User: How can a helical minibinder grip a surface that mixes positively charged side chains with exposed greasy ones? The target is small ribosomal subunit protein uS7 from Bacteroides fragilis.

Target: MRKAKPKKRVILPDPVFNDQKVSKFVNHLMYDGKKNTSYEIFYAALETVKAKLPNEEKTALEIWKKALDNVTPQVEVKSRRVGGATFQVPTEIRPDRKESISMKNLILFARKRGGKSMADKLAAEIMDAFNEQGGAFKRKEDMHRMAEANRAFAHFRF

Starting binder: HSKEELEEKIEILKEFFKNLQEQLEIYKEIKEDLEELNEDDEENKEDLEQTSEQIESTKDILKQIKYRIKELEEEKEEIEEHHH

In silico complex, binder last:
Amino acid sequence: MRKAKPKKRVILPDPVFNDQKVSKFVNHLMYDGKKNTSYEIFYAALETVKAKLPNEEKTALEIWKKALDNVTPQVEVKSRRVGGATFQVPTEIRPDRKESISMKNLILFARKRGGKSMADKLAAEIMDAFNEQGGAFKRKEDMHRMAEANRAFAHFRF
Amino acid sequence: HSKEELEEKIEILKEFFKNLQEQLEIYKEIKEDLEELNEDDEENKEDLEQTSEQIESTKDILKQIKYRIKELEEEKEEIEEHHH
């Protein structure tokens, strides 16, 4: 049984872009509860993106939003039990869950990178995701490939 | 079933088995990644449970396919024995 979501606190927008999506991302970025440090990491990552892509018409904020969109999965596979048999069913992902997955994956794969600072690792993952590359993008592609494979093999009964 | 039909079905099932083994490894990686996230986050807890269910479901399907392949190979051997 799925419960209705508890009422959540209002998420205040960030102080630089006045954007709630930035605040949500920084909340996911927090490690050991250091919110101010996480804002500094995010803003420094955007400055690095801006410096490394000077010919790009999009702002660093727009690049980050596109990167998130590129790593957002649309479907996932869920198990379902019918008559004692287990089936795997491709299922569309709810919008609020899509956002959480994209943000968490971008951060996770940034952290997995080698490099000097979290800001530099995050900038690199953002730029890769913007270009449809990198670990977070590959994770999204893997999820979609698994969903397509389950759909393809569903027509073959064993 | 003819011998050729059995061989074709066995080949398709082996391909599916290999694909599911690859999916199982991806789910295990996803589970490990989720275990690094904040364990107090309810969404992370739900994702861990769902991924664990996917792992067990995939293992169950792999077992079913392996058993089915064995059945079909035995059926193919019976056809060969009747022919010779």

Reply: The starting design lays two helices across it, offering acidic groups to the charges and nonpolar groups to the target's phenylalanines. Every structure and outcome here is predicted, not measured.

User: The first round changes the binder's second helix with I61K, where isoleucine rests against target Q88. If built, would it beat the start?

Reply: Most likely, yes, so it becomes the best design so far. K61 has no steady partner, though binder F16 now meets target F156 and binder E43 pairs with target R97. The lysine's own contacts don't explain the gain.

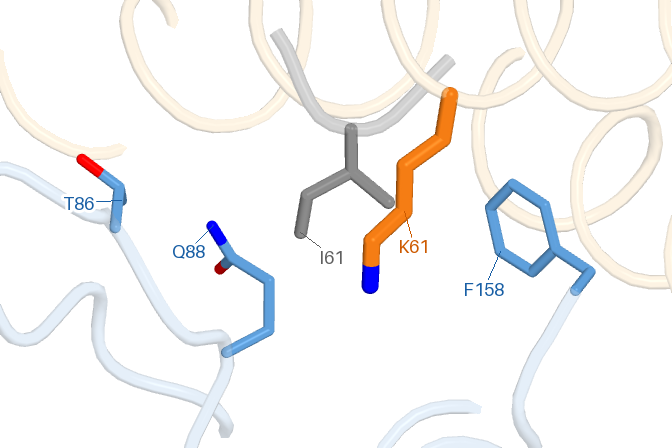
I61K is shown with the old side chain gray, the new orange, and target T86, Q88 and F158 blue. The close-ups each come from a single predicted structure, whose polar contacts are dashed; the text counts only contacts that most of the models share.

User: Binder E29 sits near like-charged target D142, D47 pairs with target R97, and Q50 touches target K78 and S79. Should I expect E29D, D47Y and Q50R to boost binding?

Reply: No, expect a steep decline, with no reliably placed complex. Removing a salt bridge and adding positive charge beside a lysine may both hurt, but neither is isolated.

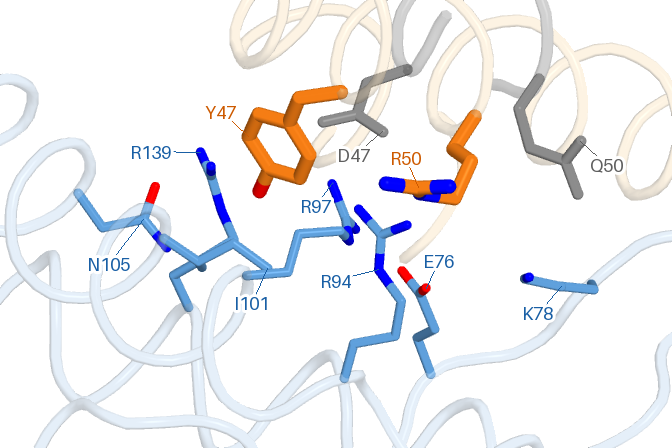
Q50R and D47Y appear with target E76, K78, R94, R97, I101, N105 and R139.

User: Binder D33 touches target L108 and bridges K112 and R139, while binder Q54 hydrogen-bonds to target V77 and Q88. What do D33E and Q54L do to the complex's predicted strength?

Reply: Nothing notable is expected. E33 keeps both salt bridges, and L54 trades hydrogen bonds for packing along the target's strands, perhaps an even exchange. Ties aren't carried forward.

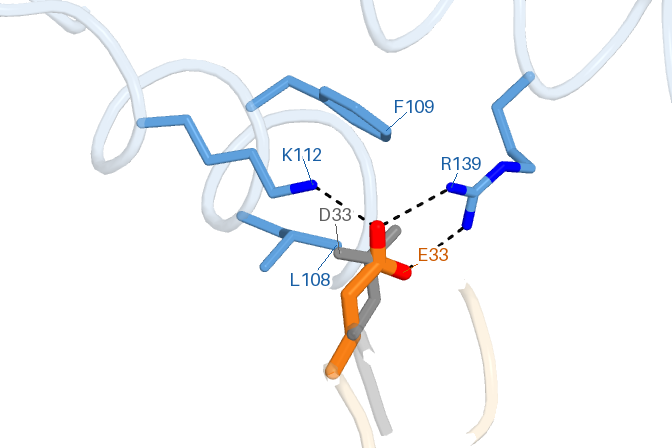
D33E appears with target L108, F109, K112 and R139.

User: In the binder's first helix, I12 leans on target F156 and L37 grazes target L108. Would I12T with L37A beat the best design so far?

Reply: Most likely, slightly, and both are kept. T12 still meets target F156, A37 has no steady contact, and binder S57 gains a hydrogen bond to target Q88. Neither change can be credited alone.

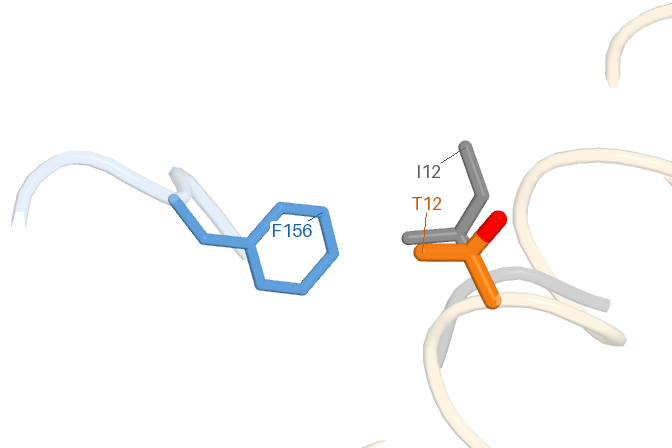
I12T appears with target F156.

User: Binder Q23 touches target M146 and hydrogen-bonds to N150; binder I30 lies against target R139. Should I expect a boost from Q23F and I30F?

Reply: No, expect a decline. F23 covers target R145, M146 and A149, and F30 meets target R139, M143 and M146. The lost hydrogen bond or two rings crowding one methionine might outweigh the added packing.

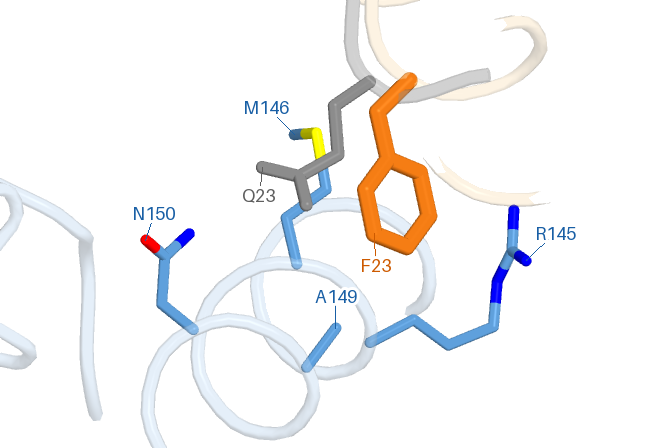
Q23F appears with target R145, M146, A149 and N150.

User: Binder I30 and D33 share target R139, and Q64 brushes target F158. How do I30M, D33E and Q64K affect the modelled strength?

Reply: Negligibly, in the prediction. M30 only skims target R139 and M146, and K64 finds no steady partner. E33 preserves the salt bridges, which may be enough.

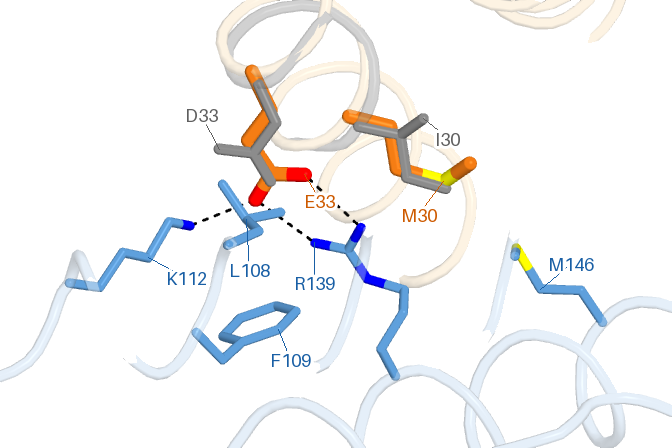
D33E and I30M appear with target L108, F109, K112, R139 and M146.

User: Binder L20 and loop residue N38 lack steady contacts, while Q23 meets target M146 and N150. Is a variant with L20F, Q23F and N38G predicted to bind better?

Reply: Yes, a slight gain is likely, and all three carry forward. F20 lies on target A149, N150 and F153, F23 covers target R145, M146 and A149, and G38 stays free. The rings, about a turn apart, plausibly form one nonpolar patch. Q23F fared worse alongside I30F, so its companions seem to matter.

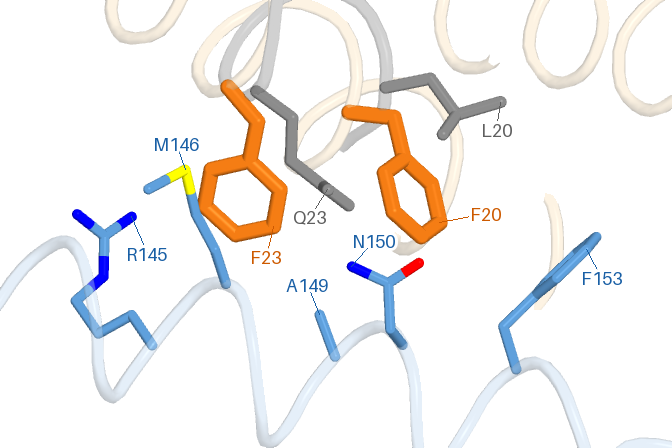
Q23F and L20F appear with target R145, M146, A149, N150 and F153.

User: Binder K61 now rests on target F153. Should I expect K61S to boost binding?

Reply: No, expect no change. Serine touches the same ring, suggesting that neither lysine's length nor its charge is essential.

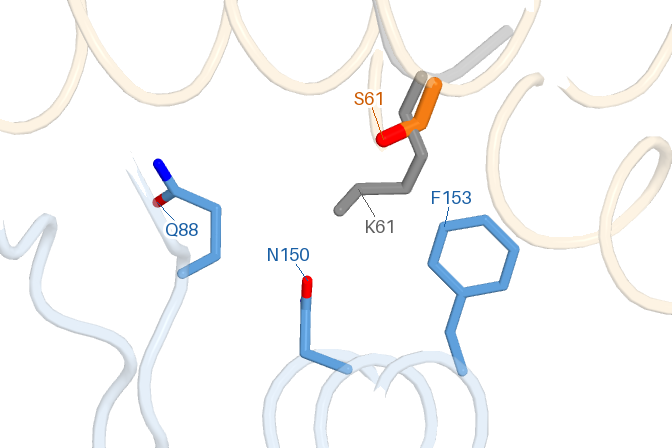
K61S appears with target Q88, N150 and F153.

User: Binder R68 lies against target F158 and hydrogen-bonds to its backbone. What does R68W do to the complex?

Reply: Its predicted strength holds steady. Tryptophan reaches target F153, F156 and F158, but that packing may only repay the lost hydrogen bond.

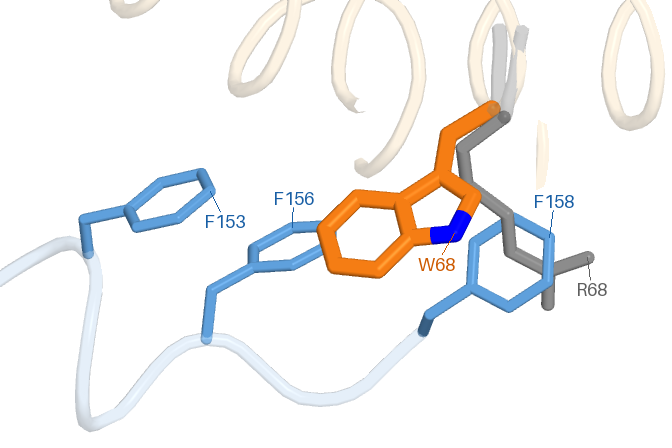
R68W appears with target F153, F156 and F158.

User: Binder K9 touches target F156 and bonds to the backbone of R157 and F158; binder Q64 also meets that last ring. Would K9F with Q64Y come out ahead?

Reply: Probably not; they'd be even. F9 merely grazes target F156, while Y64 contacts target F153 and F158, so losses and gains may cancel.

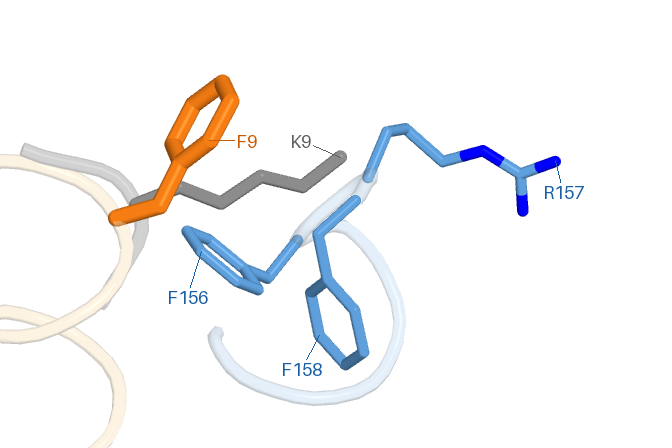
K9F appears with target F156, R157 and F158.

User: Binder I30 and D33 still meet target R139, and D60 has no steady partner. Should I expect I30M, D33E and D60A to help?

Reply: No, expect similar binding. M30 and E33 keep their predecessors' partners and A60 stays free, so the chemistry seems largely conserved.

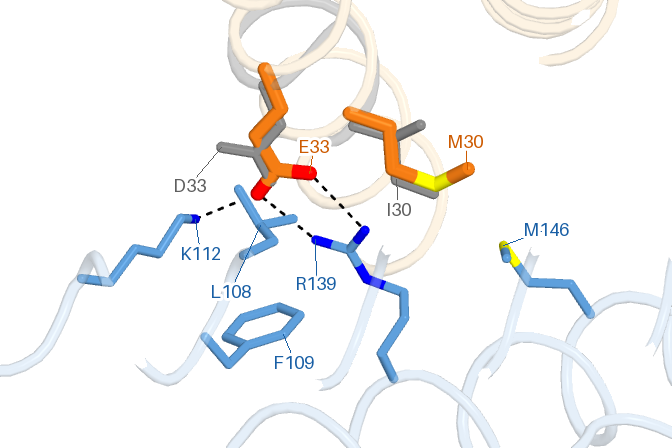
D33E and I30M appear with target L108, F109, K112, R139 and M146.

User: Binder F20 covers target A149, N150 and F153. What does F20Y do to predicted binding strength?

Reply: Nothing notable, as modelled. Tyrosine hydrogen-bonds to target N150 and keeps F153 but leaves A149, apparently a fair trade.

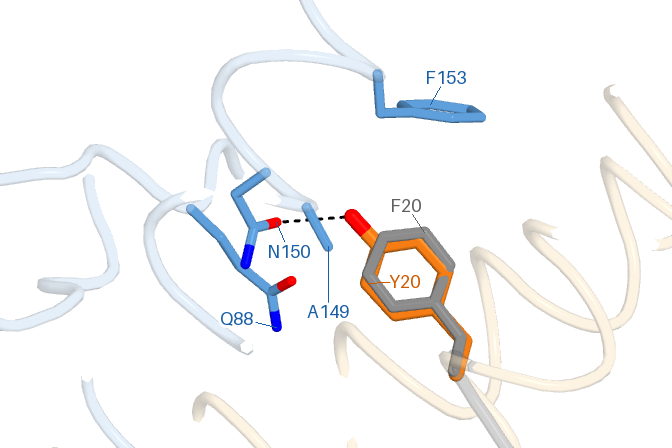
F20Y appears with target Q88, A149, N150 and F153.

User: Binder E29 now just brushes target R139. Would E29Y beat the best design so far?

Reply: Probably not; expect a tie. Tyrosine also only brushes that arginine, likely too peripheral to bury its ring.

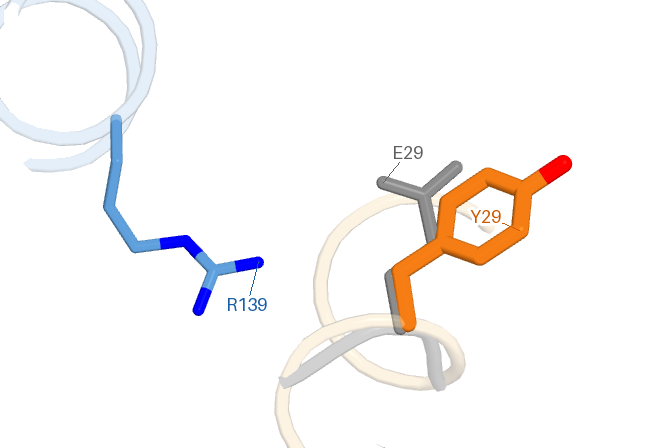
E29Y appears with target R139.

User: Binder L13 touches target F156 and F158, K61 target F153, and R68 target F158. Are L13F, K61V and R68D predicted to boost binding?

Reply: No, expect no change. F13 meets target F153 and F156, V61 keeps target F153, and D68 pairs with target R157. Binder K9 loses its hydrogen bonds, possibly offsetting the new salt bridge.

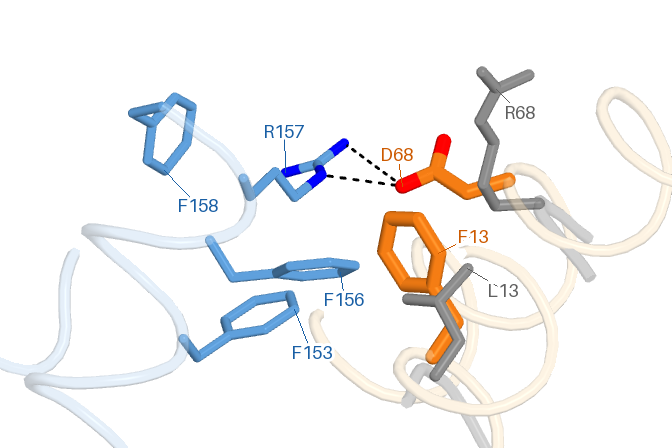
L13F and R68D appear with target F153, F156, R157 and F158.

User: Binder D33 bridges target K112 and R139, Q50 bonds to target S79, and binder T58 has no steady contact. What do D33M, Q50Y and T58N do?

Reply: Computed strength hardly moves. M33 nestles against target L108, F109 and K112, Y50 bonds to target V77's backbone, and N58 stays free. Packing, plus a new pairing of binder E36 with target K112, may replace the lost bridges.

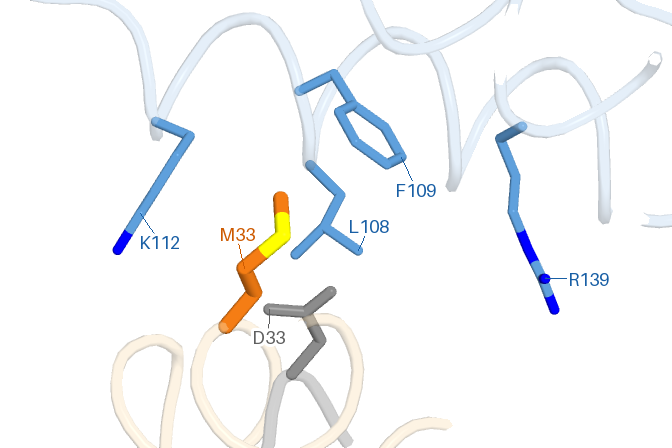
D33M appears with target L108, F109, K112 and R139.

User: Binder F23 covers target R145, M146 and A149, while binder T58 remains unengaged. Is a variant with F23E and T58N predicted to bind better?

Reply: No, they'd probably be level. E23 keeps target M146 and hydrogen-bonds to N150, as the original glutamine did, while binder N58 has no steady partner. Position 23 seems to accept polar or aromatic contact.

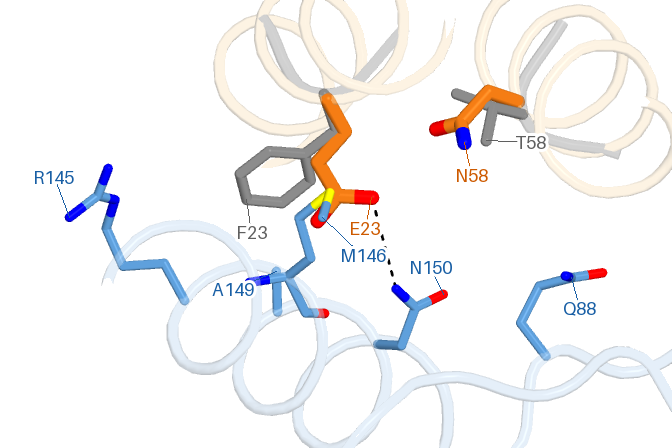
F23E and T58N appear with target Q88, R145, M146, A149 and N150.

User: Binder D33 pairs with target K112 and R139, and S57 rests on target Q88. Should I expect a gain from D33E and S57G?

Reply: No, expect much the same. E33 retains both bridges, and G57 nearly loses target Q88, suggesting that contact contributes little.

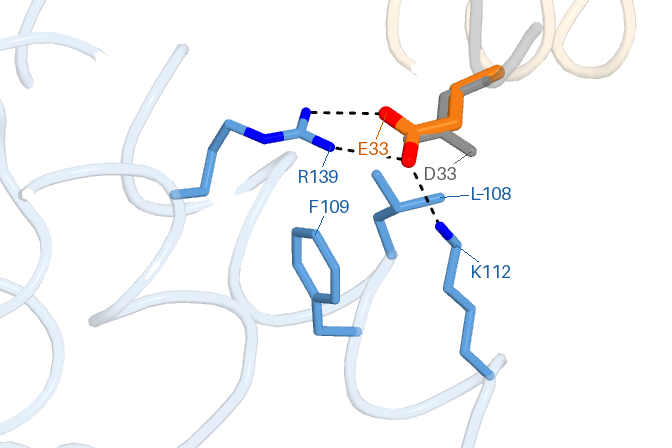
D33E appears with target L108, F109, K112 and R139.

User: Binder Q64 lies against target F158. What does Q64K alone do to the computed strength?

Reply: Nothing notable is predicted. Lysine only skims the ring, so close packing here looks dispensable.

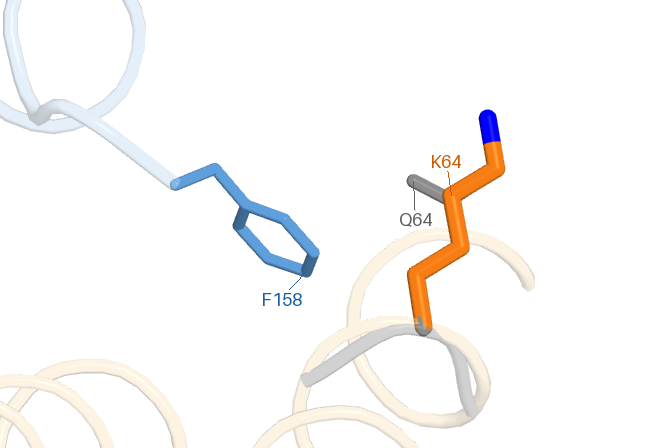
Q64K appears with target F158.

User: Which design is best overall?

Reply: The one carrying I61K, I12T, L37A, L20F, Q23F and N38G. It is predicted to bind far better than the start, with a confidently modelled interface.

Final binder: HSKEELEEKIETLKEFFKNFQEFLEIYKEIKEDLEEAGEDDEENKEDLEQTSEQIESTKDKLKQIKYRIKELEEEKEEIEEHHH

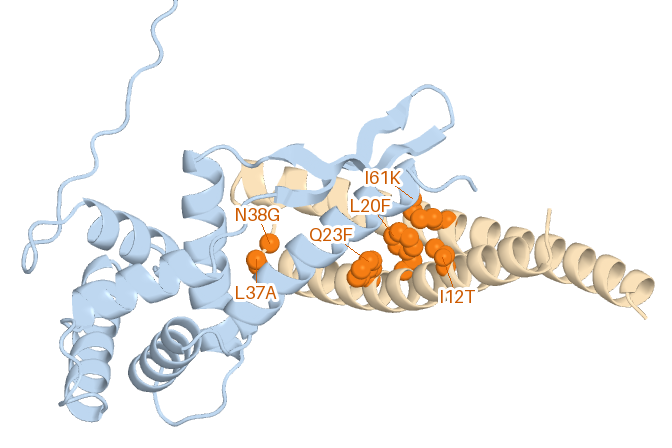
The final complex shows the target pale blue, the binder pale orange, and side chains differing from the start as orange spheres.

User: What does this target want from a binder?

Reply: The predictions favor a nonpolar first-helix face. Binder L13, F16 and an aromatic residue at 20 cover the target's phenylalanines, while binder F23, I26 and Y27 surround target M146. They also favor acidic binder residues at 41, 43 and 47 facing target R97 and K104. Binder position 33 takes either acid against target K112 and R139, or methionine in one combination.

Binder positions 61, 64 and 68 tolerate varied side chains, though lysine is favored over the original isoleucine at 61, and extra rings around the target's tail bring no predicted gain. The combinations to avoid are phenylalanines at both 23 and 30 and, above all, E29D with D47Y and Q50R, which removes an acid and adds a positive charge opposite a basic surface.